# Designing a minibinder for a bacterial protein tyrosine phosphatase

The target is a protein tyrosine phosphatase from a Rhodospirillaceae bacterium. Its site spans helices and loops that mix aromatic and aliphatic side chains with several arginines.

Target sequence: MTPKPPDRAPESPVSSPGGAAEALFRDHAIFRLAYNRFHRVSPRLFRSGQPTPGQLRRWTRRHGIRTVINLRGRHPFATYGQEIAACRELGLVHIDFRLDSRGAPPKDRMLQLLDMADGLDYPVLAHCKTGADRAGLFAAAFLHGVEGRPVGLAQRQLSLRYGHFRQAKTGILDFFFERYVRDAGGQDFRRWLEDEYDPAALKADFMSQWWATILVDRILRRE

Starting binder, 64 residues with two helices: QERVSKDMLLLAYYFYIDLVEAVKEIDADGANSAEDKKEYKLLLAAVKLSKERYMKAKRIYLAQ

Predicted starting complex, target first:
Amino acid sequence: MTPKPPDRAPESPVSSPGGAAEALFRDHAIFRLAYNRFHRVSPRLFRSGQPTPGQLRRWTRRHGIRTVINLRGRHPFATYGQEIAACRELGLVHIDFRLDSRGAPPKDRMLQLLDMADGLDYPVLAHCKTGADRAGLFAAAFLHGVEGRPVGLAQRQLSLRYGHFRQAKTGILDFFFERYVRDAGGQDFRRWLEDEYDPAALKADFMSQWWATILVDRILRRE
Amino acid sequence: QERVSKDMLLLAYYFYIDLVEAVKEIDADGANSAEDKKEYKLLLAAVKLSKERYMKAKRIYLAQ
């Protein structure tokens, strides 16, 4: 069977910065086996890319992790079943909580994040595929919306330090917090999500600005 | 012609120092089980490879 060619996306005018970072390390399975963007976010929360069963065993033993939140959601790859089996063996709670890195965070998902926090068995590991974008969104929302940390501090979870690129389409996650900061006027995060946040408007505004940046770059270059 | 952006260099650096820190964690606790010893060897190899990639990226960045 010939694979269907992927839709060619005109997302970035150059190699995606996130793609360049992944290419730098993708050919060496040793990095996935040894280390996978594992970081402590707070006393109660850790973040990472998709852990292997071995990583889950080691991190649980060392840090006392009780819950794994899978930000990829249920998916058909063998890595999902391996993760479920490892969590069962280790006695860890496993939660599927799908997020998207290239769209406006849905209002209901962000409110659900805030709602579930009181019921979690801590410490928690929240992970996505690479550990850069969805893990950063979750960590930032948790730090600010659950733990009450200043939003500017929480936003650092969406940074180059963790492999997150604001210049790519994943920059919509940065834009989400920037609009919260711009429009909330110090208003509570939950209240802003409930009363003011419009994901469709956020996406439209982000895409308009994103295309304008691409156009400016093309027009103003001497070449 | 190879080019390395400042962001790519910083990413290579961050990955390298994170792996070094992971090794230090095990050094402080000790590698007592067969699994711990396997993990330690894996991390040492990853540190070596990430250092090589960081140094290559740095050389290219400084030369451009």

All structures and binding changes here come from computer prediction, with no laboratory measurement. Each variant makes substitutions in the template, the best binder so far, and replaces it only by outperforming it in silico.

## Variant 1

Problem: How does F15R, in helix 1, affect the starting binder?

Solution: Predicted binding is greatly improved. Binder Arg15 lies against target Phe31 and Tyr35, as Phe15 does. Binder Ala46 gains target Ile30, while binder Arg53 leaves target Phe31. The contacts alone do not explain the gain, though arginine may suit these rings through cation–π attraction. F15R enters the template.

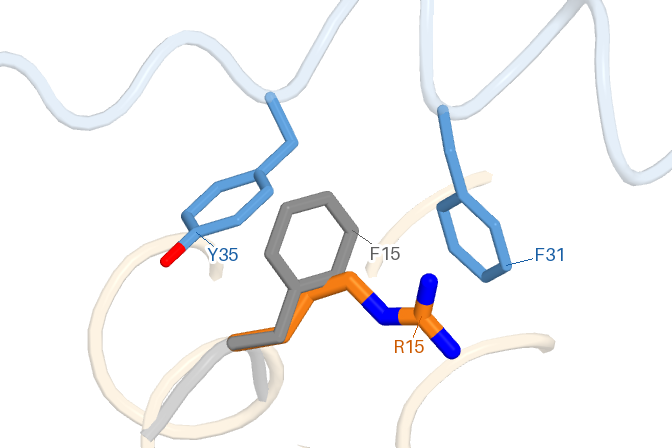
F15R beside target Phe31 and Tyr35, with the old side chain gray, the new one orange and target residues blue. Each close-up shows one of several predicted models, with close polar atoms joined by dashes; the text goes by what most predictions agree on, which may be fewer bonds.

## Variant 2

Problem: What happens with I26F+A28G+D29G in helix 1, together with L42N in helix 2?

Solution: The variant outperforms the template in silico. Binder Phe26 keeps isoleucine's contact with target Arg58. Both glycines only graze the target, and the salt bridge from binder Asp29 to target Arg62 disappears. Binder Asn42 retains target Ile30 but gives up Leu33 and Ala34.

Binder Asp36 loses its bridge to target Arg61, but binder Lys24 gains a backbone hydrogen bond to target Arg62, and binder Glu25 reaches target Phe38 and His63. The end of helix 1 may settle more closely, though no single substitution can be credited. All four join the template.

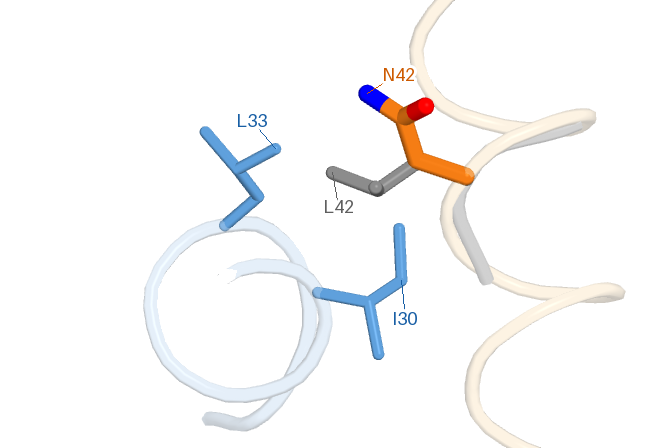
L42N with target Ile30 and Leu33.

## Variant 3

Problem: What does L10F, in helix 1, do?

Solution: It is predicted to impair binding severely. Binder Phe10 still meets target Leu160, as leucine does, but the binder shifts and its Leu49 loses target His28. The rigid ring may fit this spot less well than leucine's branched chain.

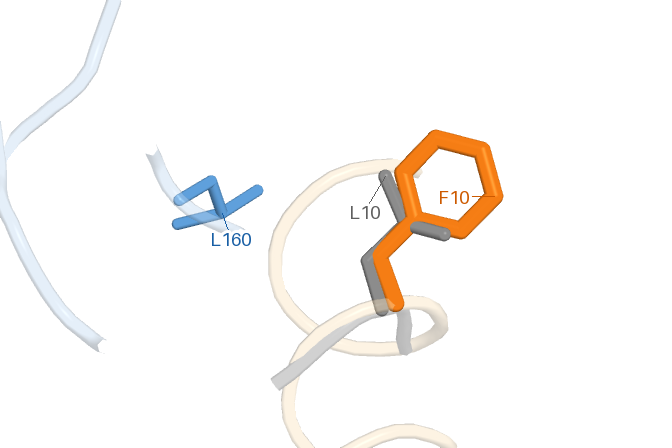
L10F with target Leu160.

## Variant 4

Problem: How does L19V+E25D+F26M+G30R, spanning helix 1 and the following loop, fare?

Solution: Predicted binding is sharply reduced. Binder Val19 keeps target Tyr35 but loses Phe31. Binder Asp25 still pairs with target Arg62 but misses Phe38 and His63. Binder Met26 stays on target Arg58, and binder Arg30 finds no lasting partner. The binder moves, losing its Lys24 backbone bond. Shorter side chains at 19 and 25 may lack reach, but their effects are not isolated.

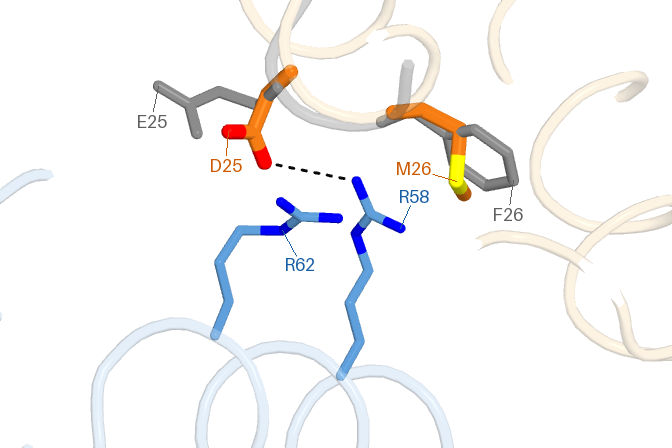
E25D and F26M with target Arg58 and Arg62.

## Variant 5

Problem: What follows from G28E in helix 1 with R53E+Y54F+K56E in helix 2?

Solution: This variant underperforms in silico. Binder Glu28 adds a salt bridge to target Arg62. However, binder Glu53 lacks arginine's hydrogen bonds to the backbone of target Leu24 and Arg26, and binder Glu56 lacks lysine's contact with Leu24. Binder position 54 has no stable contact either way. Glutamate cannot donate those hydrogen bonds, which may contribute to the decline.

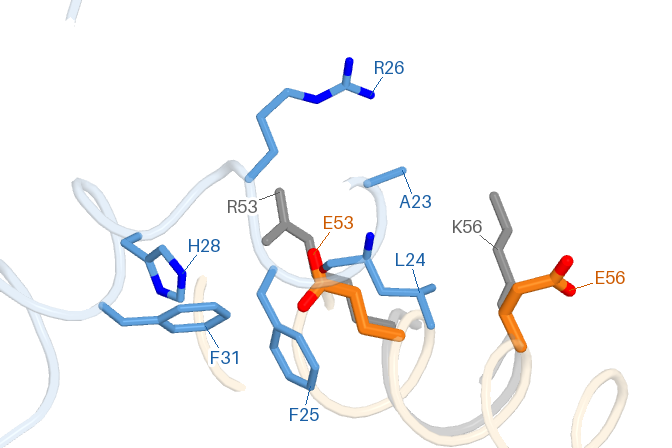
R53E and K56E near target Leu24, Arg26 and Phe31.

## Variant 6

Problem: What is the effect of S50D, in helix 2?

Solution: Predicted binding is strongly reduced. Binder Asp50 touches target Phe31, as serine does, but binder Ala45 and Ala46 lose target Ile30, and binder Arg53 loses its bond to the backbone of target Leu24. A carboxylate against an aromatic ring is probably costly to strip of water.

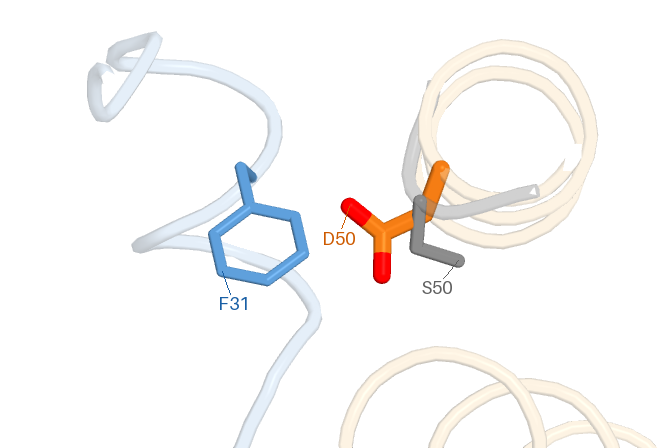
S50D with target Phe31.

## Variant 7

Problem: How does M8K+R15Y+E25G+F26T, all in helix 1, compare with the template?

Solution: It underperforms badly in silico, and no reliable binding arrangement emerges. In the template, binder Met8 rests on target Pro13 and Phe25, Arg15 on target Phe31 and Tyr35, Glu25 on target Phe38, Arg62 and His63, and Phe26 on target Arg58. With all these altered together, the cause cannot be singled out.

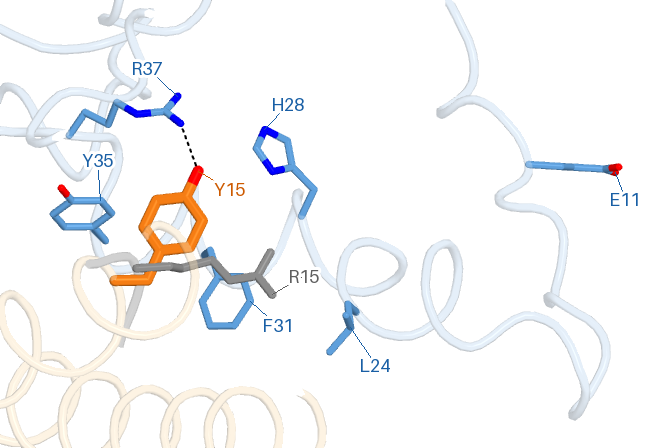
R15Y near target Phe31 and Tyr35.

## Variant 8

Problem: What does I17D, in helix 1, do?

Solution: A large loss of binding is predicted, and the binder's placement becomes uncertain. Binder Ile17 only brushes target Arg161, so contacts do not explain this. Aspartate might seem a natural partner for arginine, but it is a poor helix former and may disturb the binder's own fold.

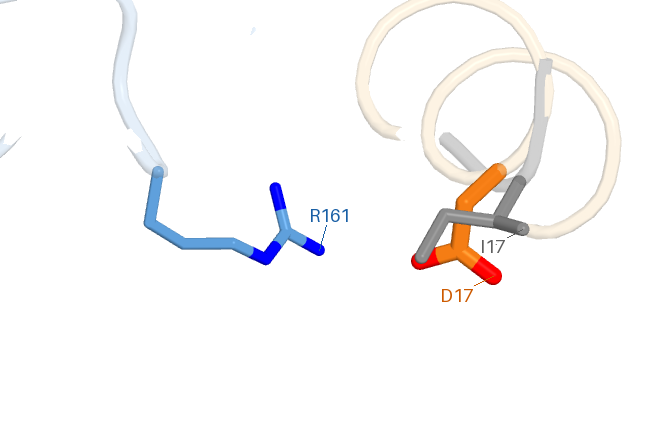
I17D, laid onto the template's pose, with target Arg161.

## Variant 9

Problem: What happens with E2D+A12G+Y14N+L43N, spread over the N-terminus and both helices?

Solution: Predicted binding is greatly reduced, with no dependable model of the complex. In the template, binder Glu2, Ala12 and Leu43 only skim the target, whereas binder Tyr14 lies against target Leu160 and Arg161. Losing that ring is a plausible cause, though glycine and asparagine could also weaken the helices.

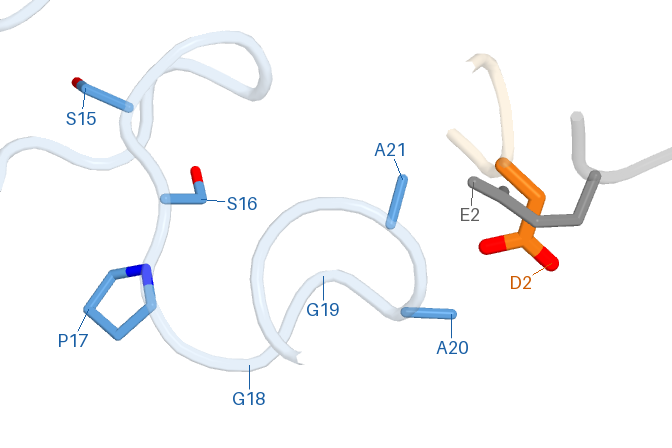
E2D near target Gly19, Ala20 and Ala21.

## Variant 10

Problem: How does A31E, in the loop between the helices, fare?

Solution: It is predicted to impair binding heavily. Binder Ala31 nestles against target Arg58, but Glu31 makes no lasting contact despite its complementary charge. The binder shifts, losing the bond from its Lys24 backbone to target Arg62 and the bridge from its Asp36 to target Arg57. The loop may need a small residue here.

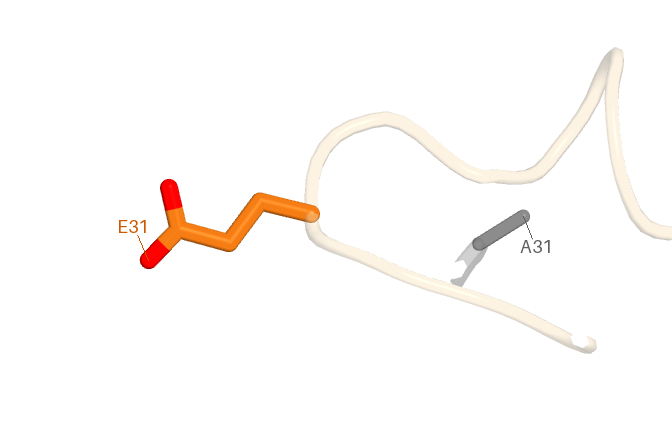
A31E, with no target residue close enough to be drawn.

## Variant 11

Problem: What follows from E2D+F26M+E39R+L49Y, affecting the N-terminus and both helices?

Solution: The variant underperforms by a wide margin in silico and cannot be placed with confidence. In the template, binder Phe26 touches target Arg58, binder Glu39 forms a salt bridge with it, and binder Leu49 meets target His28 and Phe31. Arginine at 39 could repel target Arg58, but that is untested alone.

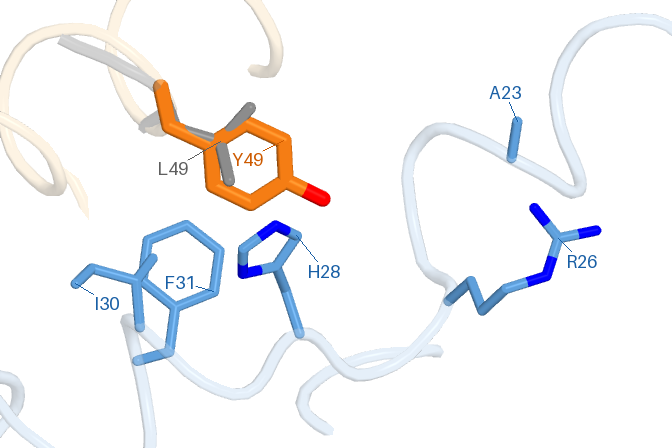
L49Y, laid onto the template's pose, near target His28, Ile30 and Phe31.

## Variant 12

Problem: What is the effect of L10M+L19T in helix 1 with R53Y+K56R in helix 2?

Solution: Predicted binding is much reduced. Binder Met10 loosens from target Leu160, and binder Thr19 loses target Phe31. Binder Tyr53 trades arginine's bonds to the target backbone for one to His28, while binder Arg56 stays on target Leu24. Binder Arg15 gains a bond to Leu24's backbone, but binder Asp18 loses its bond to target Tyr35. Poorer hydrophobic packing may outweigh the gains.

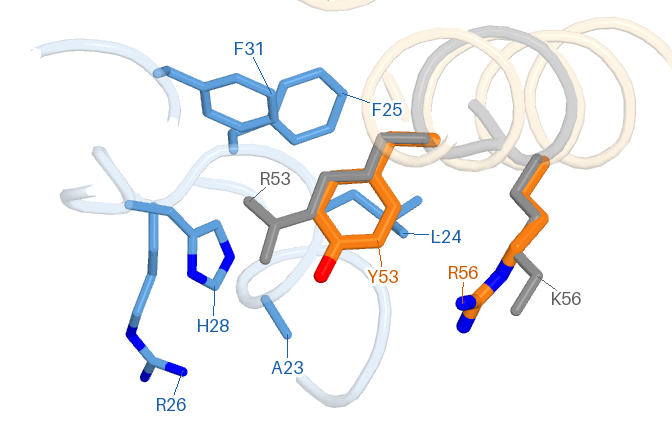
R53Y and K56R near target Leu24, His28 and Phe31.

## Variant 13

Problem: How does L11Y+Y14E+K24E in helix 1, with I60K in helix 2, compare?

Solution: These substitutions are predicted to impair binding drastically, leaving no trustworthy pose. In the template, binder Leu11 and Tyr14 cover target Leu160, with Phe165 and Arg161 alongside. Binder Lys24 bonds through its backbone, and binder Ile60 is marginal. Disrupting the packing around target Leu160 is one possible explanation.

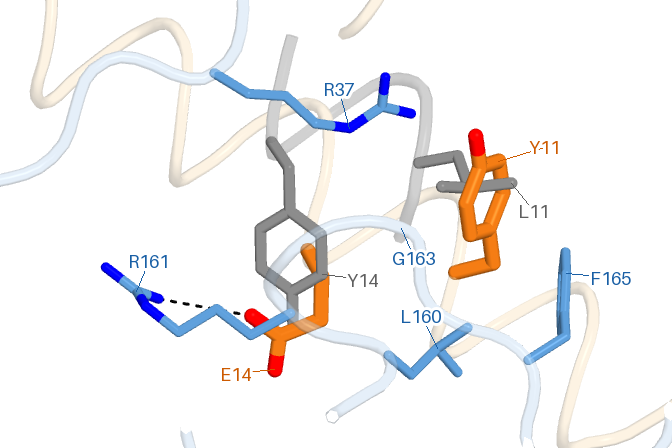
L11Y and Y14E near target Leu160, Arg161 and Phe165.

## Variant 14

Problem: What does K56L, in helix 2, do?

Solution: Predicted binding is reduced. Binder Lys56 rests on target Leu24, whereas Leu56 meets target Ala20. Binder Ala57 picks up Leu24, but binder Asn42 and Ala45 lose target Ile30. The change may loosen helix 2 farther along.

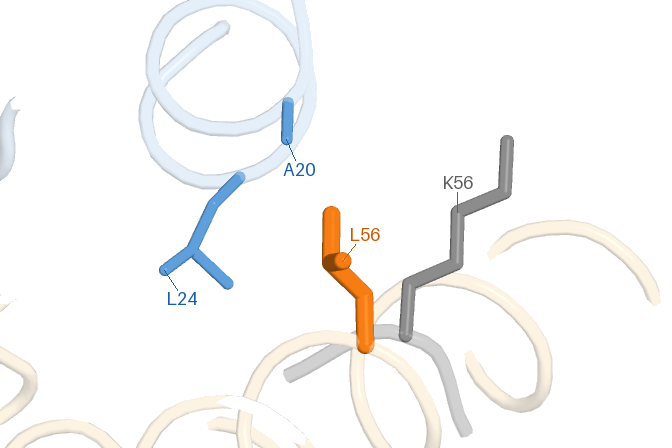
K56L with target Ala20 and Leu24.

## Variant 15

Problem: What happens with A57L, in helix 2?

Solution: It underperforms in silico. Binder Ala57 hardly reaches target Leu24, while Leu57 contacts target Ala21, Leu24 and Phe25. Yet binder Arg53 loses target Phe31, so the added bulk may displace a more useful interaction.

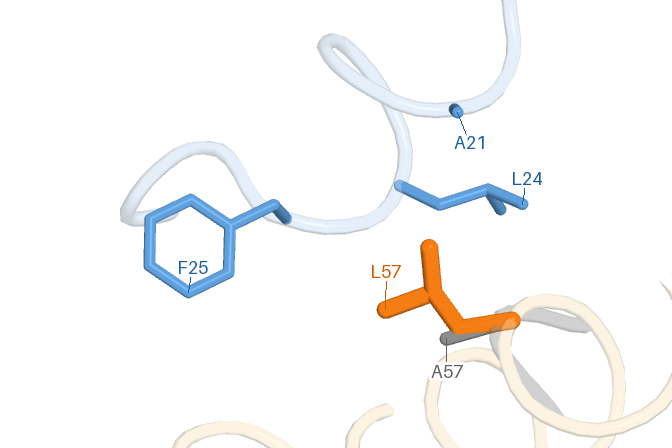
A57L with target Ala21, Leu24 and Phe25.

## Variant 16

Problem: How does M8H, in helix 1, fare?

Solution: A steep drop in binding is predicted. Binder Met8 lies against target Pro13 and Phe25, whereas His8 holds no stable contact. Binder Asn42, Ala45 and Ala46 also lose target Ile30. Flexible, nonpolar methionine probably suits this surface better than a polar ring.

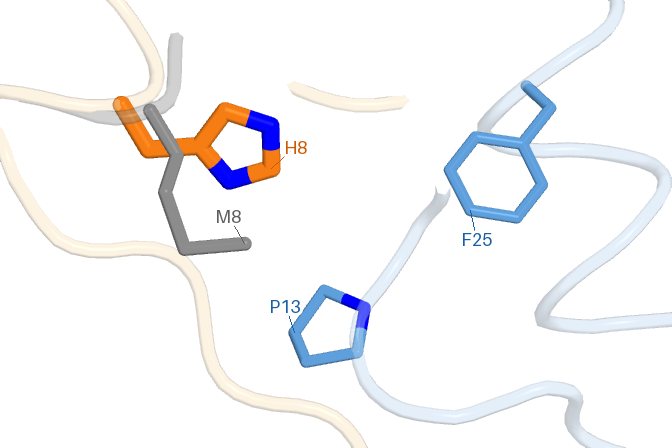
M8H with target Pro13 and Phe25.

## Variant 17

Problem: What follows from E2D+I17M+D18E+L43F, affecting the N-terminus and both helices?

Solution: Predicted binding is severely reduced, and the complex is too uncertain to interpret. In the template, binder Asp18 hydrogen-bonds to target Tyr35 and pairs with target Arg161, while the other positions touch only lightly. Longer glutamate may upset that geometry, although its role is not isolated.

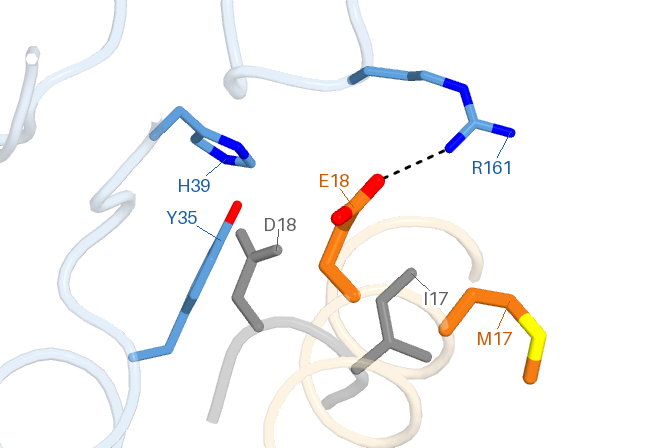
D18E and I17M with target Tyr35, His39 and Arg161.

## What the predictions favor

The best design is variant 2, carrying F15R+I26F+A28G+D29G+L42N. Its interface is confidently modelled, and its predicted binding is greatly improved over the start.

Final sequence: QERVSKDMLLLAYYRYIDLVEAVKEFDGGGANSAEDKKEYKNLLAAVKLSKERYMKAKRIYLAQ

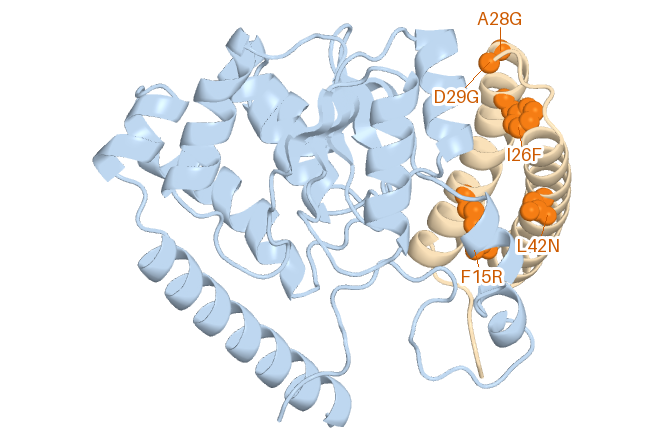
The final complex, with the target pale blue, the binder pale orange and side chains differing from the start as orange spheres.

Along helix 1, the predictions favor nonpolar packing: binder Met8 against target Pro13 and Phe25, and binder Leu10, Leu11 and Tyr14 around target Leu160. The aromatic patch of target Phe31 and Tyr35 prefers arginine to phenylalanine at binder position 15, supported by binder Leu19, Leu49 and a small, uncharged residue at 50.

Polar contacts appear to need the right reach. Binder Asp18 meets target Tyr35 and Arg161, binder Glu25 meets target Arg62 and His63, and binder Asp36 and Glu39 pair with target Arg58. Binder Arg53 bonds to the target backbone around Leu24, where binder Lys56 also rests. Support for many of these positions comes only from modelled contacts or combined substitutions.

The predictions disfavor acids at binder positions 17, 31 and 50, phenylalanine at 10, histidine at 8 and leucine at 56 or 57. A nearby target arginine does not by itself justify an acid, and extra local contacts may cost more useful ones elsewhere.